# A helical minibinder against a bacterial PDZ domain-containing protein

The surface this binder covers, on a bacterial PDZ domain-containing protein, consists of one face of a helix and a neighbouring stretch of loop and strand, with both nonpolar and charged side chains exposed. The binder has 65 residues and meets this surface with its first and third helices. All structures and binding outcomes here are computed, not measured.

Target sequence: MNGFGVQIPALKKQAKTPTVPVLNSNNTLEEDKSPTVEWLRNSLKSVDSEQEQSAYGLNSAAGVIVLGVWNKSPAVQNNGLKKGDVIIAVEGKPISTVKDFFIMNQNHQNKGRLEVVVMRNQSEKKLTIQTK

Starting binder sequence: DELRTLLTLMKQALSEASTEEMRSEARRLIRKIREAMRRGASDREIDYYFNRFFRFVTALRRAAQ

Folding the sequences together gives this model.
């Protein structure tokens, strides 16, 4: 059936297909969510959904979530990163992804520190984190 | 530019690889990234190679366990 100009006879019921829409729940596509990446022994991932945007109080679905930290990481010590932070800017430049973060870090790596803005407890906070 | 940064990251990853399989994959990725730089990679290709790098780093972490 081409569907050209054809009414959709079963529309009424399946639209309410009770729960999960179509097959495949997109397990494969769920993998296209940004990978978790380790940086200075901390776990990071890109924000990639509106659920994450809402959960962290973000203005847009962009940023790098700190999923976990290592207490001895230079980026954590001296009031640095904390679990649950979302990095939204680095060295004054907004970032959207772990790719952006790694590029910014690589471009500034000789400084031994990074200026970041994180969303923490639903408010923006400027941090200087150590990278050595 | 971004692919130049990625090459630097991949070379660091290559130096941390602990198995011949991982070193071979890293060298293969480095070669492909260099080829993409010579052609003038699109933004999509750049993103593709960054994602390959992130997957490779995940494998490095697991192998170090």
């Amino acid at each position: 059936m081409n569907g050209f100009g054809v009414q959709i006879p079963a529309l009424k019921k399946q639209a309410k297909t009770p729960t999960v829409p179509v097959l495949n729940s997109n397990n494969t596509l769920e993998e296209d969510k940004s990978p978790t990446v380790e940086w200075l022994r901390n776990s990071l991932k890109s924000v990639d959904s509106e659920q994450e945007q809402s959960a962290y109080g973000l203005n847009s679905a962009a940023g790098v979530i700190v999923l976990g930290v290592w207490n001895k990481s230079p980026a954590v010590q001296n009031n640095g990163l904390k679990k649950g932070d979302v990095i939204i800017a680095v060295e004054g430049k907004p970032i959207s992804t772990v790719k952006d973060f790694f590029i910014m870090n690589q471009n500034h790596q000789n400084k031994g520190r990074l200026e970041v803005v994180v969303m923490r407890n639903q408010s923006e906070k400027k941090l200087t984190i150590q990278t050595k | 530019d971004e692919l130049r940064t990625l090459l630097t990251l991949m070379k660091q990853a290559l130096s941390e690889a602990s198995t011949e399989e991982m070193r071979s994959e890293a060298r293969r990725l480095i070669r492909k990234i260099r080829e993409a730089m010579r052609r003038g990679a699109s933004d999509r290709e750049i993103d593709y190679y960054f994602n390959r790098f992130f997957r490779f780093v995940t494998a490095l972490r697991r192998a170090a366990q």

Each trial mutates the parent, meaning the best design so far, and is compared with it.

Trial 1. Glutamate 2, in the binder's first helix, goes to tryptophan. The glutamate forms a salt bridge with target Lys99 and rests against Ile103. Following this mutation, the target is predicted to be bound far worse than by the parent. No reliable pose emerges, plausibly because the bulky, neutral indole cannot replace the charge pair.

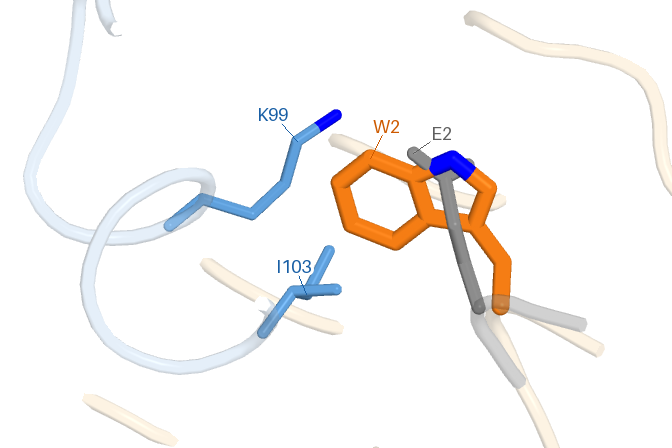
Glutamate 2 to tryptophan, laid onto the parent's pose, with the old side chain gray, the new one orange and target Lys99 and Ile103 blue. Throughout, dashed lines are the polar contacts of just the one model drawn; some don't hold up in repeat predictions, and the text doesn't count them.

Trial 2. Phenylalanine 50, which reaches from the binder's third helix to target Lys99 and Ile103, goes to glutamine. Carrying this mutation, the binder forms a much weaker predicted interaction than the parent. It can no longer be placed with confidence. A polar amide is probably a poor cover for the isoleucine and the lysine's hydrocarbon stem.

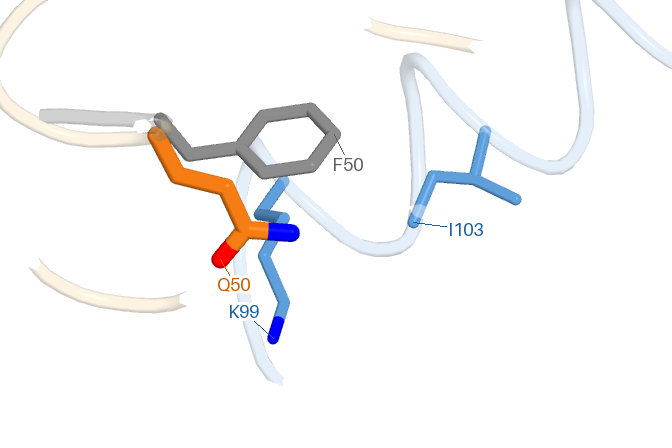
Phenylalanine 50 to glutamine, laid onto the parent's pose beside target Lys99 and Ile103.

Trial 3. Binder phenylalanine 54 goes to serine. One turn beyond Phe50, this ring lies among target Pro35, Val37, Val98, Lys99 and Phe102. With serine, predicted binding goes down sharply. There is no dependable pose, but so small a side chain would presumably leave this nonpolar patch unfilled.

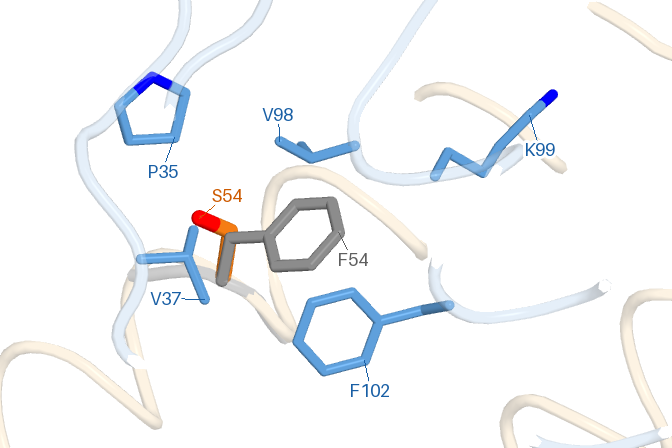
Phenylalanine 54 to serine, laid onto the parent's pose among target Pro35, Val37, Val98, Lys99 and Phe102.

Trial 4. Binder phenylalanine 54 goes to tyrosine, and arginine 61 to methionine. The ring occupies the patch just described, while the arginine forms a salt bridge with target Glu38. In modelled binding, the variant is severely impaired, and its placement is uncertain. Burying a hydroxyl could be costly, as could losing the salt bridge, and this trial cannot separate the two.

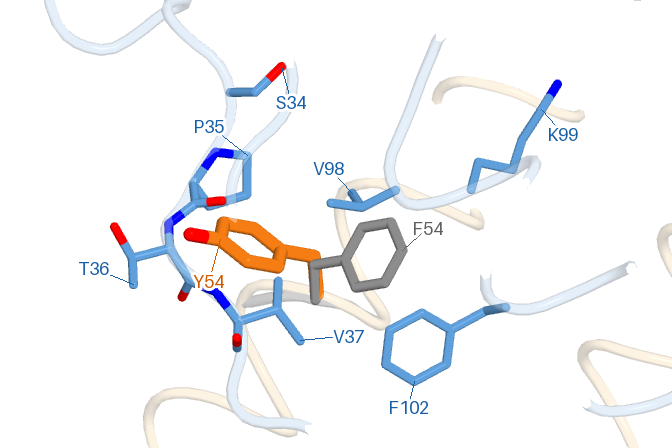
Phenylalanine 54 to tyrosine, laid onto the parent's pose near target Pro35, Val37, Val98 and Phe102.

Trial 5. Binder phenylalanine 54, which spans from target Pro35 to Phe102, goes to isoleucine. After this mutation, the target is expected to be bound worse than by the parent. No trustworthy pose results. Isoleucine is also nonpolar, so the site seems to need the reach and flat shape of the ring as well.

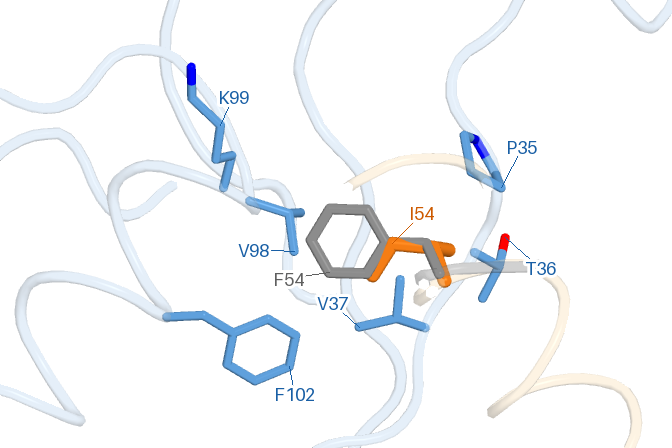
Phenylalanine 54 to isoleucine, with target Pro35, Val37, Val98, Lys99 and Phe102.

Trial 6. Binder threonine 5 and methionine 37 both go to isoleucine. The threonine, in the first helix, touches target Ile103 and Gln106; the methionine, in the second, has no lasting target contact. With both mutations, the binder forms a predicted interaction that roughly matches the parent's. The pose is different, yet Ile5 meets the same residues and Ile37 stays out of the interface, which may explain the even result. Neither mutation is kept.

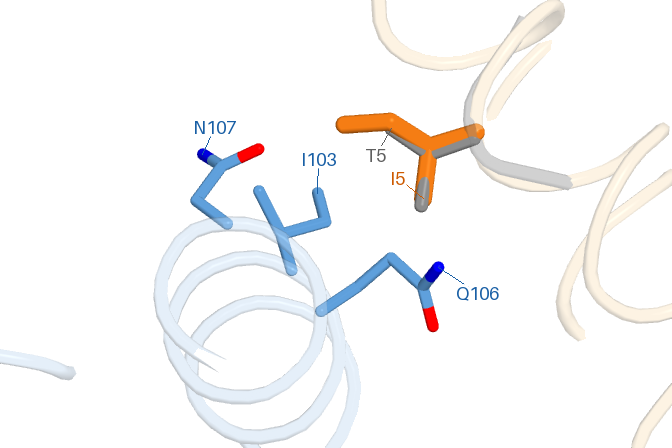
Threonine 5 to isoleucine, with the parent laid onto the new pose, beside target Ile103, Gln106 and Asn107.

Trial 7. Binder glutamate 2 goes to serine, and phenylalanine 50 to methionine. Both original residues contact target Lys99 and Ile103, the glutamate pairing with the lysine's charge. Computed binding drops steeply, and no convincing pose remains. Losing the charge and swapping a rigid ring for a flexible chain may each contribute, in unknown shares.

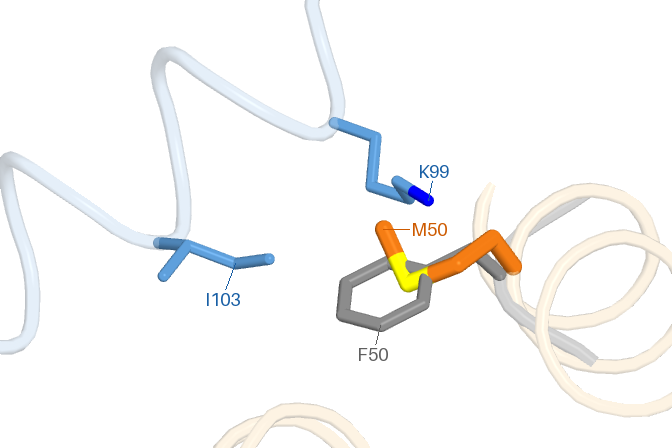
Phenylalanine 50 to methionine, laid onto the parent's pose beside target Lys99 and Ile103.

Trial 8. Leucine 9, which leans from the binder's first helix onto target Phe102, goes to methionine. As far as predicted binding goes, this variant is improved. The pose shifts, and Met9 touches target Gln106 as well as Phe102. Its longer, unbranched chain probably follows the target helix more easily. This design becomes the parent.

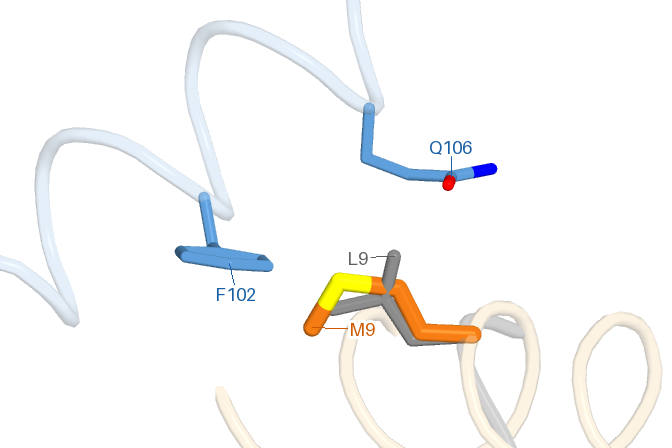
Leucine 9 to methionine, with the earlier binder laid onto the new pose, beside target Phe102 and Gln106.

Trial 9. In the binder's third helix, arginine 44 goes to glycine and phenylalanine 53 to alanine. In the new parent, the arginine forms a salt bridge with target Glu30, and the ring lies against Phe102. Following these mutations, the target is predicted to be held far more weakly. The binder finds no well-defined pose. The lost charge pair, the lost ring and glycine's tendency to loosen a helix are all possible causes.

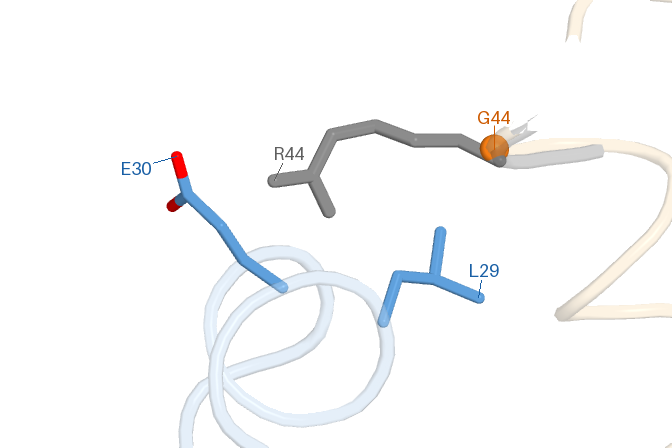
Arginine 44 to glycine, laid onto the parent's pose near target Leu29 and Glu30.

Trial 10. Binder phenylalanine 54, now against target Val37, Val98 and Phe102, goes to leucine. Carrying leucine, the binder forms a weaker modelled interaction than the parent. Leu54 makes no persistent contact, and in the shifted pose binder Phe50 leaves target Ile103 and picks up Phe102. As with isoleucine, a branched aliphatic chain apparently cannot fill the ring's place.

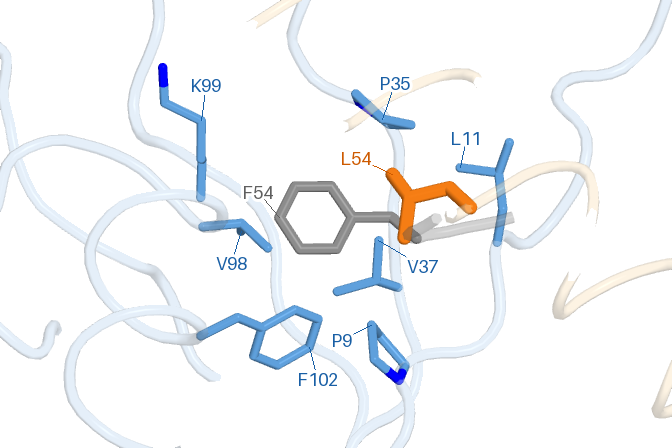
Phenylalanine 54 to leucine, with target residues including Pro35, Val37, Val98 and Phe102.

Trial 11. Arginine 55, in the binder's third helix and without a stable target partner, goes to lysine. Predicted binding stays about where it is. The pose shifts and Lys55 forms a salt bridge with target Glu30, but such a pair may gain little over leaving both charges in water. The parent keeps its arginine.

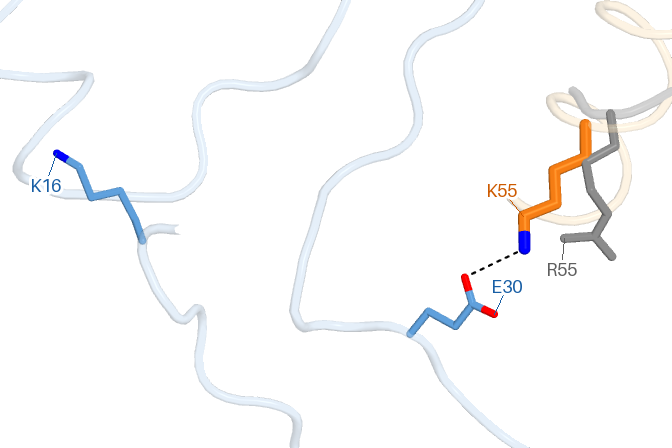
Arginine 55 to lysine, with target Lys16 and Glu30.

Trial 12. Binder threonine 5 goes to valine, and tyrosine 48 to arginine. The threonine sits on target Ile103 and Gln106, while the tyrosine, in the third helix, has no consistent contact. In computed binding, the variant is improved. Val5 keeps the threonine's partners, and Arg48 lies against target Glu31. As the pose adjusts, binder Arg44 gains a salt bridge with target Asp32, and binder Phe54 regains target Pro35. Valine may suit the isoleucine better, and arginine the acidic stretch, but neither is tested alone. Both are carried forward.

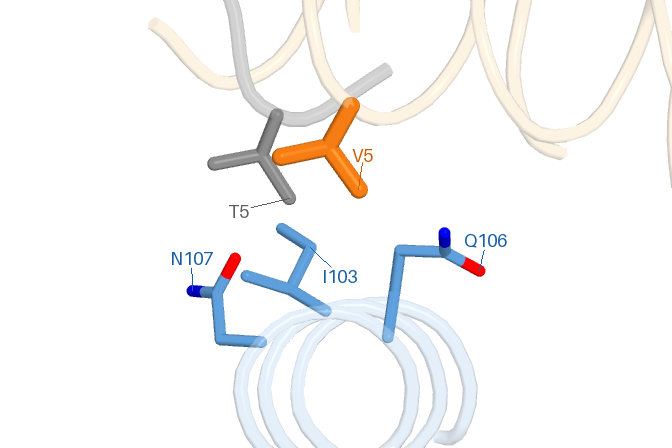
Threonine 5 to valine, with target Ile103, Gln106 and Asn107.

Trial 13. Binder phenylalanine 53, in contact with target Phe102, goes to tyrosine. Following this mutation, the target is predicted to be bound better than by the parent. Tyr53 itself holds no steady contact, but the pose moves and binder Arg55 gains a hydrogen bond to the backbone of target Lys33. The benefit may be indirect, since the tyrosine's own contacts do not explain it. This variant becomes the parent.

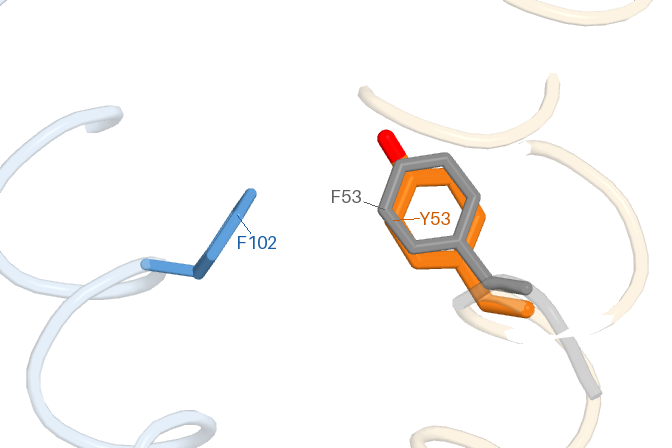
Phenylalanine 53 to tyrosine, with target Phe102.

Trial 14. Binder glutamine 12 goes to threonine, and phenylalanine 50 to tyrosine. The glutamine, in the first helix, only grazes target Gln106 and Gln109, and the ring covers Lys99 and Ile103. With this pair, the binder's expected interaction is weaker than the parent's. In a shifted pose, Thr12 has no regular contact, while Tyr50 keeps the ring's partners. The added hydroxyl or the shorter reach at position 12 could be responsible; the contacts do not settle it.

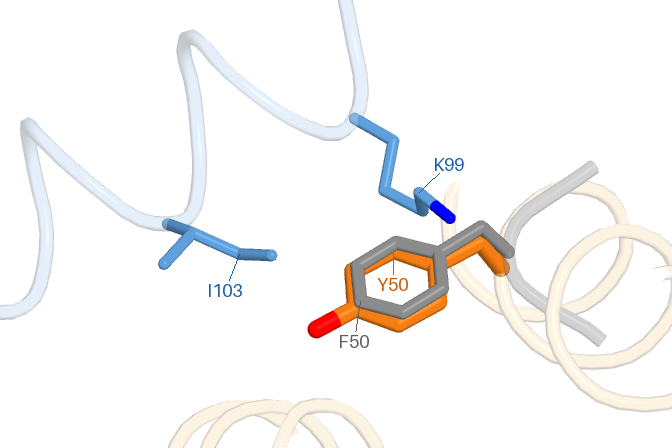
Phenylalanine 50 to tyrosine, with target Lys99 and Ile103.

Trial 15. Binder valine 5 goes to isoleucine, and methionine 9 back to leucine. The valine touches target Ile103 and Gln106, and the methionine Phe102 and Gln106. Predicted binding goes down. Ile5 keeps the valine's contacts, but the pose shifts, Leu9 only brushes its partners, and binder Arg52 comes away from target Glu31. Given trials 6 and 8, losing methionine is the likelier cause, though isoleucine may contribute.

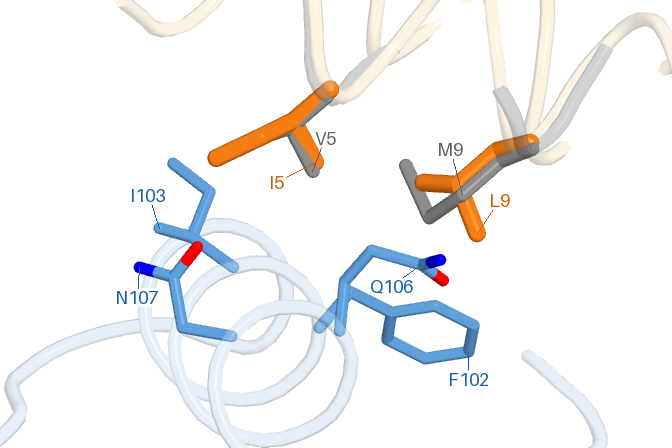
Valine 5 to isoleucine and methionine 9 to leucine, with the parent laid onto the new pose, beside target Phe102, Ile103, Gln106 and Asn107.

Trial 16. Binder phenylalanine 50 goes to alanine, and phenylalanine 54 to glutamine. The first ring rests on target Lys99 and Ile103, the second among Pro35, Val37, Val98, Lys99 and Phe102. In predicted binding, the variant is greatly impaired, and no pose can be assigned with confidence. Stripping away so much nonpolar surface is the probable reason, in line with trials 2 and 3.

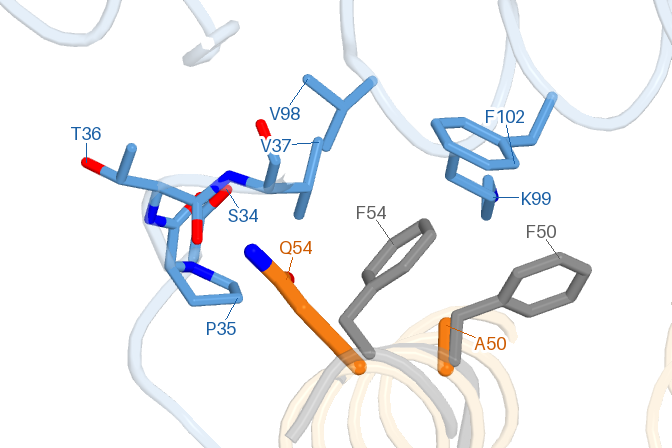
Phenylalanine 50 to alanine and phenylalanine 54 to glutamine, laid onto the parent's pose near target Pro35, Val37, Val98, Lys99 and Phe102.

The best design overall comes from trial 13 and carries threonine 5 to valine, leucine 9 to methionine, tyrosine 48 to arginine and phenylalanine 53 to tyrosine. It is predicted to bind far better than the starting design, and its interface is modelled with confidence.

Final binder sequence: DELRVLLTMMKQALSEASTEEMRSEARRLIRKIREAMRRGASDREIDRYFNRYFRFVTALRRAAQ

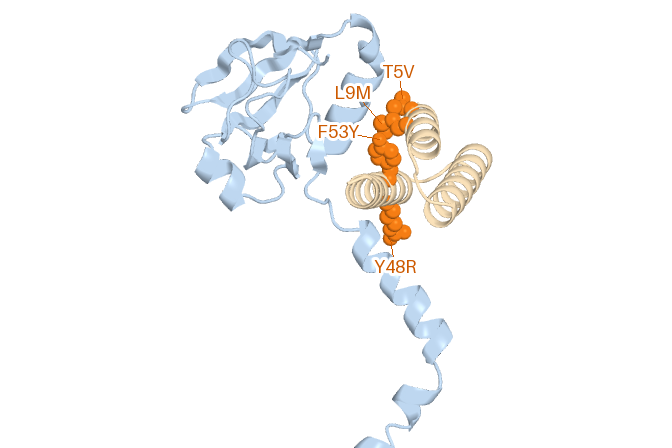
The whole final complex, with the target pale blue, the binder pale orange and the side chains that differ from the start as orange spheres.

Against this target, the predictions favor a nonpolar centre built on two binder phenylalanines: Phe54 among target Pro35, Val37, Val98, Lys99 and Phe102, and Phe50 across target Lys99 and Ile103. Along the binder's first helix, they prefer methionine to leucine at position 9, against target Phe102 and Gln106. Position 5 accepts a compact branched side chain, with valine favored in combination with Arg48. At position 53 tyrosine is preferred to phenylalanine, for reasons that remain unclear.

Around that centre, the favored design offers complementary charges. Binder Glu2 and Asp47 pair with target Lys99, although Glu2 also lies near the like charge of target Asp100. Binder Arg44 and Arg48 pair with target Asp32, and binder Arg52 with target Glu31, while binder Asn51 and Arg55 hydrogen-bond to the nearby target backbone. Most of these polar contacts are not tested singly, and an extra salt bridge need not improve predicted binding. The predictions argue most strongly against replacing either central phenylalanine, even with an aliphatic residue at position 54, and they also discourage giving up the acid at position 2 or truncating Arg44 and the ring at position 53 together.